The chemical problem at this site is to cover a short turn between helices, much of it polar backbone, while accommodating the hydrophobic and charged side chains around it. The target is a DNA-binding helix-turn-helix protein from the Terrabacteria group, and the binder is an antibody Fv. All structures and effects on binding are computed, not measured.

Target sequence: MKTLKEVREAKGVKQLAVANYLGISRQTYAAYEQNQDQMSIEQARAVCKFLGCKVADIFLPQEVC

Starting Fv: VH: QVQLVQSGAEVKKPGSSVKVSCKASGGSISDSRLSWVRQAPGQGLEWMGWINPVLGKTNYAQKFQGRVIITADESSNTAYMELNSLKSEDTAVYYCAKSFYEDESDSDDGDETLKVIWGQGTMVTVSS VL: DIVLTQTPLSLPVSLGDQASISCRSSQSLLNSDGNTMLHWYLQKPGQSPKLLIYKVSNRASGVPDRFSGSGSGTDFTLKISRVEAEDLGVYFCSQDDPDSRGTFGAGTKLELK

Folding the sequences together gives this model.
């Protein structure tokens, strides 16, 4: 499972571009990268659409053995 | 560079509705917030509302609440403003505008510059 | 909604004069991110507005350094150190916040004496 920050950086996308897309400040988006649980389901889907990735690849629940 | 092109001038009767379009080119309509602003002849600017196209979230000025509907269609790259129950006081030029921040440094902590791109305006005349 | 009050509404000047325009808000514009989303626009006849100053004091791209903005909380000022013919028009202050409704001041017409 990859973090939101890792996927964004791998795509070469700045935090500011995602912030503009979501209509929030860069500071707010940076806080979301530190704690992804703060994002709404709609925001998570939007960010994954913007980055071209799957929600499941970033927002997976804890692995179960 | 994003550009905004609005639909043509309209003449409407009181009590009718108008729907003004705002088509983006050189960028996506959903890359940032889009606002609608109007200006009656010889008067100041009046903010009507904004839309965040990707989330479908809108926020309308109290004056227009219940009369204005702002929408966006990603497939046509176009935003719309619909104003209902028109009165002569609604005669104005209607503008769409997109605002977004750019950072020309390599750092996420660099200086952010605000850019605002305006459409050319659409004259709506309401007369009996 | 937040009310922005501009003074004066009309400002007659001679070219080369200093000009100062006030914008006062009905409540503090400092948001929870520590930003103050107060902006200044110039509109010339027959044109769309153009951004001059954003977030109180930052000049937009291509705006000459004779324009400066200042203020905090509820009181804000736009200054032009030496008015040129191209500066004539109507100046608007505006406020917006990502989670709030935007507003404009009534405008200040900068015109020749």
């Amino acid at each position: 499972m990859k973090t939101l920050k890792e996927v964004r950086e791998a795509k070469g996308v700045k935090q500011l571009a995602v912030a503009n897309y979501l209509g929030i400040s860069r500071q707010t988006y940076a806080a979301y990268e530190q704690n992804q649980d703060q994002m709404s389901i709609e925001q998570a889907r939007a960010v994954c659409k913007f980055l071209g990735c799957k929600v499941a690849d970033i927002f997976l629940p804890q692995e179960v053995c | 560079q994003v550009q905004l092109v609005q639909s043509g001038a309209e003449v409407k009767k009181p009590g009718s509705s108008v729907k003004v379009s705002c088509k983006a080119s050189g960028g996506s309509i959903s890359d940032s917030r889009l606002s609608w602003v109007r200006q009656a002849p010889g008067q100041g600017l009046e903010w009507m509302g904004w839309i965040n196209p990707v989330l479908g979230k809108t926020n309308y000025a109290q004056k227009f609440q219940g009369r204005v509907i702002i929408t966006a269609d990603e497939s046509s790259n176009t935003a719309y403003m619909e104003l209902n129950s028109l009165k002569s006081e609604d005669t104005a030029v209607y503008y769409c505008a997109k605002s977004f921040y750019e950072d020309e440094s390599d750092s996420d902590d660099g200086d952010e510059t605000l850019k605002v791109i305006w459409g050319q305006g659409t004259m709506v005349t309401v007369s009996s | 909604d937040i009310v922005l009050t501009q003074t004066p509404l009309s400002l007659p000047v001679s070219l080369g004069d200093q000009a100062s325009i006030s914008c006062r808000s009905s409540q503090s514009l400092l948001n929870s991110d520590g930003n103050t989303m107060l902006h200044w626009y110039l509109q010339k006849p027959g044109q769309s507005p153009k951004l001059l100053i954003y977030k109180v004091s930052n000049r937009a791209s291509g705006v000459p350094d004779r324009f400066s903005g200042s203020g905090s909380g509820t009181d804000f000022t736009l200054k032009i150190s030496r008015v040129e013919a191209e500066d004539l028009g109507v100046y608007f202050c505006s406020q917006d916040d990502p989670d709030s409704r935007g507003t404009f001041g009534a405008g200040t017409k900068l015109e020749l004496k």

Numbering is sequential along each chain, and residues marked heavy or light are the antibody's. At the start, heavy CDR-H1 and CDR-H2 meet target Tyr21 and Leu22, CDR-H3 reaches across target Lys14, Leu16, Asn20 and Arg26, and light Asp33 hydrogen-bonds to target Ser25. From the framework, heavy Glu74 forms a salt bridge with target Lys49.

The first trial is light p.Pro98Tyr, in CDR-L3, where the proline only grazes target Gly23. Predicted binding is stronger, and this becomes the running best. The tyrosine lies along target Gly23, Ile24 and Ser25, probably because glycine leaves room for a broad ring against the backbone. Elsewhere, heavy Asp108 gains a hydrogen bond to the backbone of target Gln15, and heavy Leu55 loses contact with target Gln43.

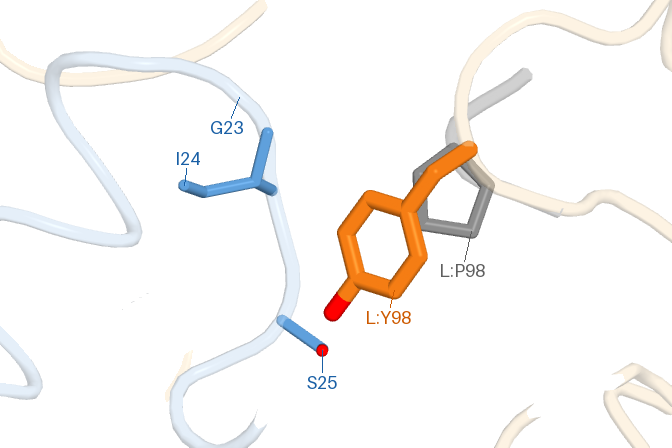
Light p.Pro98Tyr, with the old side chain in gray, the new one in orange, and target Gly23, Ile24 and Ser25 in blue. Here and below, any dashes link polar atoms that lie close in one sampled model; only those that persist from model to model count as bonds in the text.

Next comes heavy p.Ser32Thr + p.Phe100Ile. The CDR-H1 serine brushes target Asn20, and the CDR-H3 phenylalanine rests against it. The pair makes a far poorer predicted binder and is dropped. Both new residues pack against that asparagine, so lost contact is no explanation. Beta-branched side chains may crowd this spot, but the trial cannot apportion the blame.

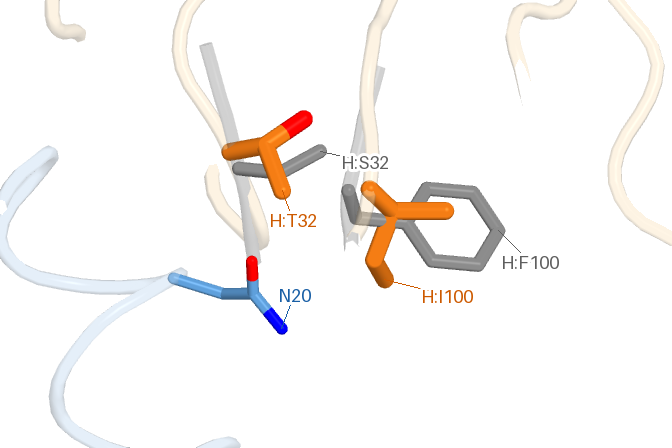
Heavy p.Ser32Thr + p.Phe100Ile beside target Asn20.

Heavy p.Val54Ala shortens a CDR-H2 residue that touches target Tyr21 and Ala46. The variant is predicted to bind more tightly and is carried forward. Alanine keeps only the tyrosine contact, while neighbouring heavy Leu55 regains target Gln43. The smaller side chain may let the loop settle better against that helix.

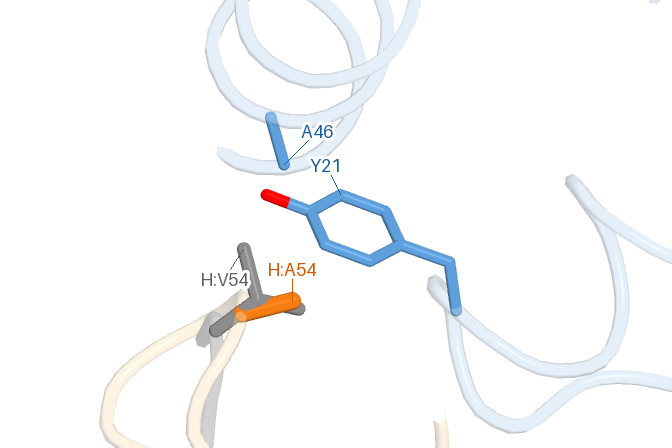
Heavy p.Val54Ala with target Tyr21 and Ala46.

Heavy p.Tyr101Trp enlarges a CDR-H3 residue that leans on target Leu16 and hydrogen-bonds through its backbone to target Asn20. The substitution is predicted to be neutral, so the running best stands. Tryptophan preserves both interactions, although heavy Phe100 loses its packing against target Asn20. The larger ring seems to offer no net advantage.

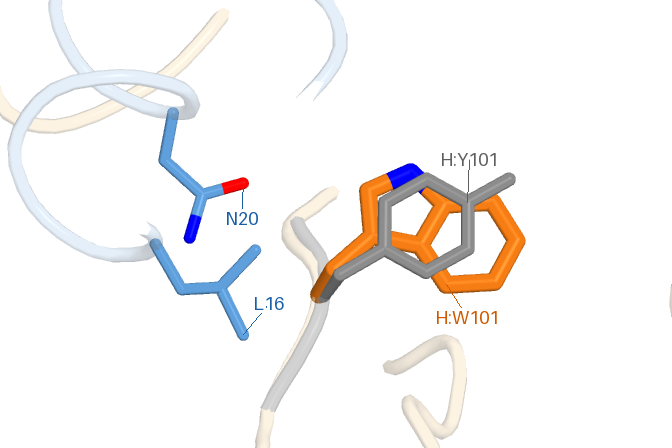
Heavy p.Tyr101Trp with target Leu16 and Asn20.

Heavy p.Asp109Tyr replaces a CDR-H3 aspartate that pairs with target Arg26 in the starting model but has no stable partner in the running best. Predicted binding is essentially unchanged, and the aspartate stays. The tyrosine finds no partner either, and a new salt bridge between heavy Asp103 and target Arg26 brings no evident benefit.

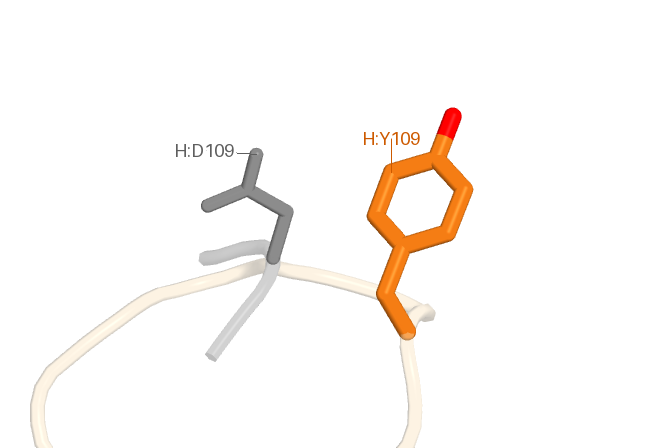
Heavy p.Asp109Tyr, with the old binder superposed on the new pose and no target residue near enough to draw.

Heavy p.Asp108Glu lengthens an acid that by now only skims target Arg8, Lys14, Gln15 and Arg26. It is predicted to be neutral and is set aside. The glutamate retains just a glancing contact with target Arg26, and heavy Ser105 loses its backbone hydrogen bond to target Lys14. These contacts appear to contribute little.

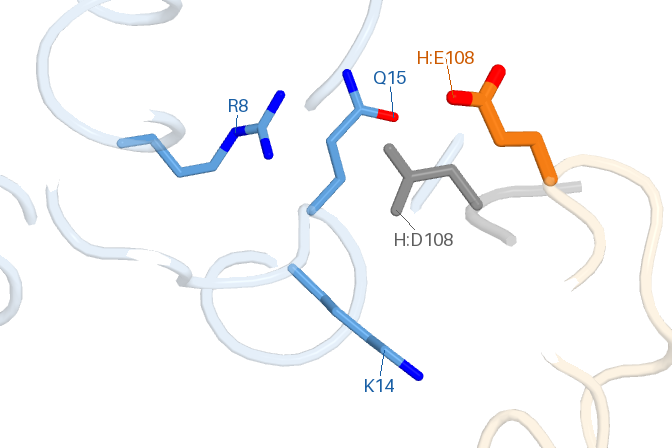
Heavy p.Asp108Glu with target Arg8, Lys14 and Gln15.

Heavy p.Thr113Glu adds a charge at a CDR-H3 position with no persistent target contact. The variant is predicted to bind about as well and is not kept. The glutamate also stays unengaged, and the bond from heavy Ser105 to target Lys14 again disappears without apparent cost.

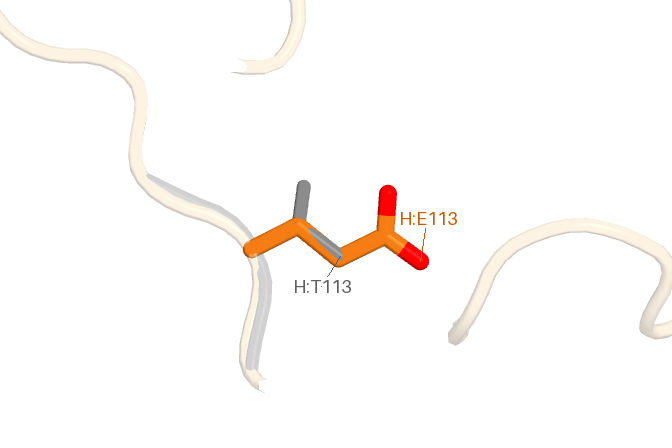
Heavy p.Thr113Glu, with no target residue close enough to show.

Heavy p.Ser32Lys revisits the serine at the edge of target Asn20. This design is predicted to bind far more weakly and is discarded. Lysine makes only marginal contact with the asparagine, and heavy Phe100 no longer packs there. That loss alone is an unlikely cause, since heavy p.Tyr101Trp shares it. With the earlier threonine-containing pair, the result suggests little room at heavy position 32, though lysine's charge may also matter.

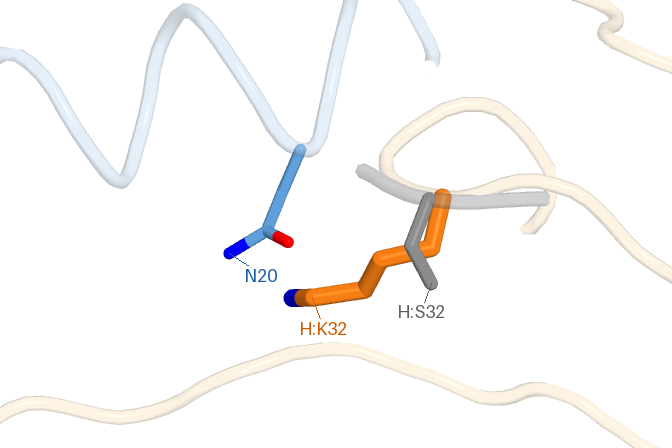
Heavy p.Ser32Lys beside target Asn20.

Heavy p.Ser107Asp puts an acid where a CDR-H3 serine lightly touches target Lys14. Predicted binding hardly moves, and the serine remains. The aspartate makes no lasting contact, a reminder that a nearby opposite charge does not guarantee a salt bridge.

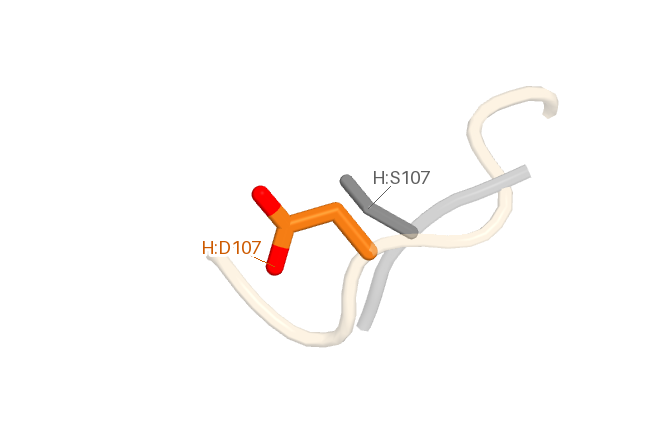
Heavy p.Ser107Asp, with no target residue within drawing range.

Heavy p.Glu112Gln removes the charge from a CDR-H3 residue that lies against target Leu16 and Arg26 and forms a salt bridge with the latter. The change is predicted to be neutral and is not adopted. Glutamine keeps the leucine contact but loses the arginine, while heavy Asp103 gains a salt bridge to target Lys14. One ion pair may be compensating for another.

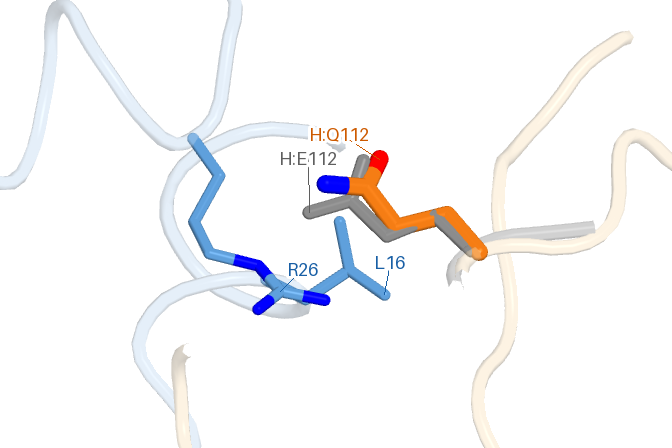
Heavy p.Glu112Gln with target Leu16 and Arg26.

Heavy p.Asp109Tyr + light p.Arg101Val alters CDR-H3 and CDR-L3 at positions that have no steady hold on the target. Predicted binding is about the same, and neither is retained. The new side chains are equally uninvolved, which probably explains the indifference.

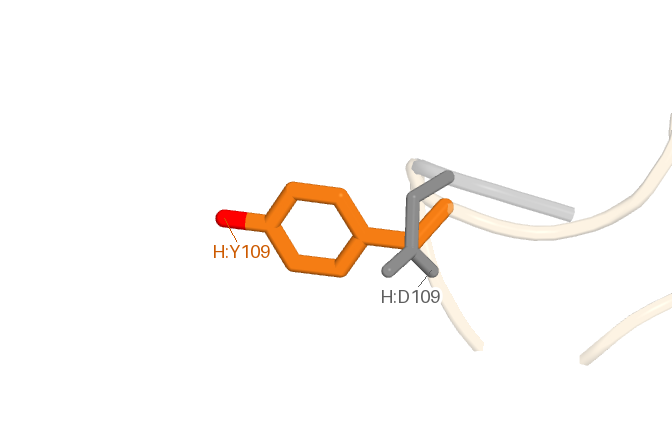
Heavy p.Asp109Tyr, with no target residue near enough to appear.

Heavy p.Asp31Asn changes a CDR-H1 residue whose backbone hydrogen-bonds to the backbone of target Tyr21. The result is a comparable predicted binder, leaving the running best in place. Asparagine makes the same bond, as is reasonable for an interaction that does not use the side chain.

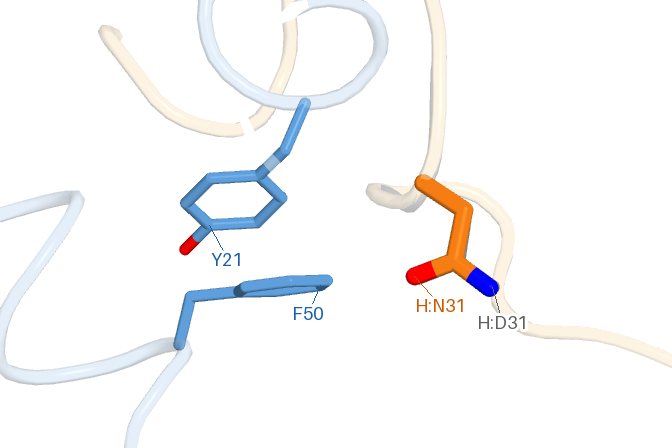
Heavy p.Asp31Asn with target Tyr21 and Phe50.

Heavy p.Tyr101Trp + p.Asp108Glu combines substitutions at the tyrosine on target Leu16 and Asn20 and the aspartate skimming target Arg8, Lys14, Gln15 and Arg26. Together they are predicted to be neutral, as each is alone, and the pair is set aside. Tryptophan keeps the tyrosine's contacts, glutamate has no stable partner, and heavy Phe100 again loses target Asn20. Nothing suggests that the two cooperate.

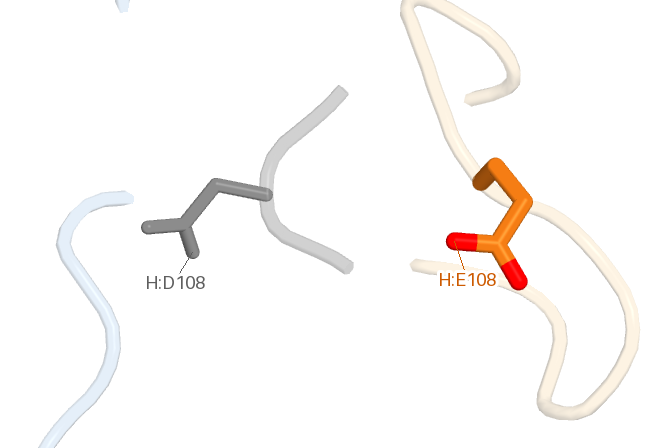
Heavy p.Asp108Glu, with the old binder overlaid on the new pose and no target residue in range.

Heavy p.Asn52Val + p.Asp108Glu changes that same loosely engaged aspartate along with a CDR-H2 asparagine that hydrogen-bonds to the backbone of target Leu22. This is a better predicted binder, and both substitutions enter the running best. Valine gives up the hydrogen bond and packs against target Leu22 and Gly23, while glutamate makes no steady contact. Because the glutamate alone is neutral on the same background, valine is the likely source of the gain, although it is not tried by itself. Nonpolar packing may be worth more here than a hydrogen bond that must compete with water.

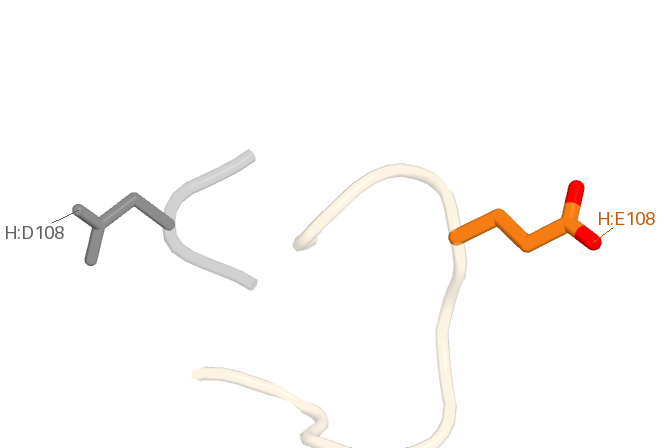
Heavy p.Asp108Glu, with the old binder fitted onto the new pose and no target residue close enough to draw.

Heavy p.Phe100Tyr + p.Tyr101Leu alters the rings resting on target Asn20 and Leu16, respectively. Predicted binding stays level, and the pair is not taken forward. Both packing contacts survive, as does the backbone hydrogen bond to target Asn20, and heavy Asp103 adds a backbone hydrogen bond to target Lys14. At least in this pairing, heavy position 101 seems not to need an aromatic ring.

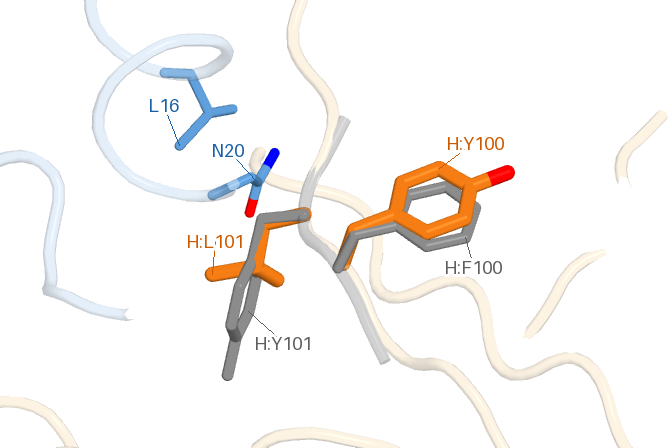
Heavy p.Phe100Tyr + p.Tyr101Leu with target Leu16 and Asn20.

Heavy p.Asp103Glu + light p.Tyr98Trp enlarges an acid now paired with target Lys14 and the ring covering target Gly23, Ile24 and Ser25. The combination is predicted to be neutral and is not kept. Glutamate maintains the salt bridge and tryptophan covers the same residues, so the extra size apparently adds nothing useful.

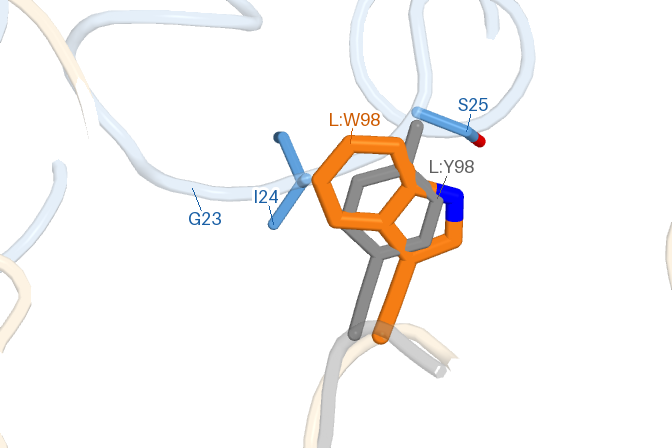
Light p.Tyr98Trp with target Gly23, Ile24 and Ser25.

The best design overall carries heavy p.Asn52Val + p.Val54Ala + p.Asp108Glu and light p.Pro98Tyr. Its predicted binding is far stronger than that of the starting Fv, and its interface is modelled with confidence.

Final Fv: VH: QVQLVQSGAEVKKPGSSVKVSCKASGGSISDSRLSWVRQAPGQGLEWMGWIVPALGKTNYAQKFQGRVIITADESSNTAYMELNSLKSEDTAVYYCAKSFYEDESDSEDGDETLKVIWGQGTMVTVSS VL: DIVLTQTPLSLPVSLGDQASISCRSSQSLLNSDGNTMLHWYLQKPGQSPKLLIYKVSNRASGVPDRFSGSGSGTDFTLKISRVEAEDLGVYFCSQDDYDSRGTFGAGTKLELK

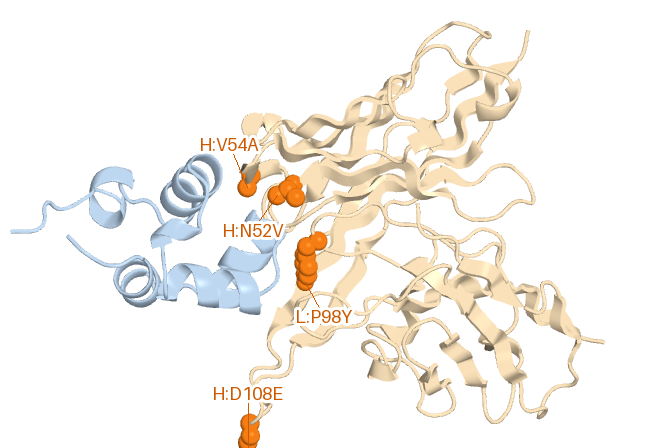
The whole final complex, with the target in pale blue, the binder in pale orange and the side chains that differ from the start as orange spheres.

Against this target, the predictions favor close packing over the stretch from Tyr21 to Ser25: an aromatic ring at light 98, a small residue such as alanine at heavy 54, and probably a compact hydrophobic one such as valine at heavy 52. Around these, the modelled interface keeps heavy Leu55 on target Glu42 and Gln43, heavy Glu74 on target Lys49, and light Asp33 on target Ser25 and Gln27, though none of them is varied. Heavy 31 binds through its backbone and accepts aspartate or asparagine, while heavy 101 accepts several sizeable hydrophobic side chains over target Leu16.

Near target Asn20, the predictions favor keeping serine at heavy 32 and an aromatic ring at heavy 100. Bulk or positive charge at the former is the clearest thing to avoid, and isoleucine at the latter remains suspect. Acids at heavy 103 and 112 pair with target Lys14 and Arg26, but adding, removing or lengthening acids along this part of CDR-H3 brings no predicted gain by itself.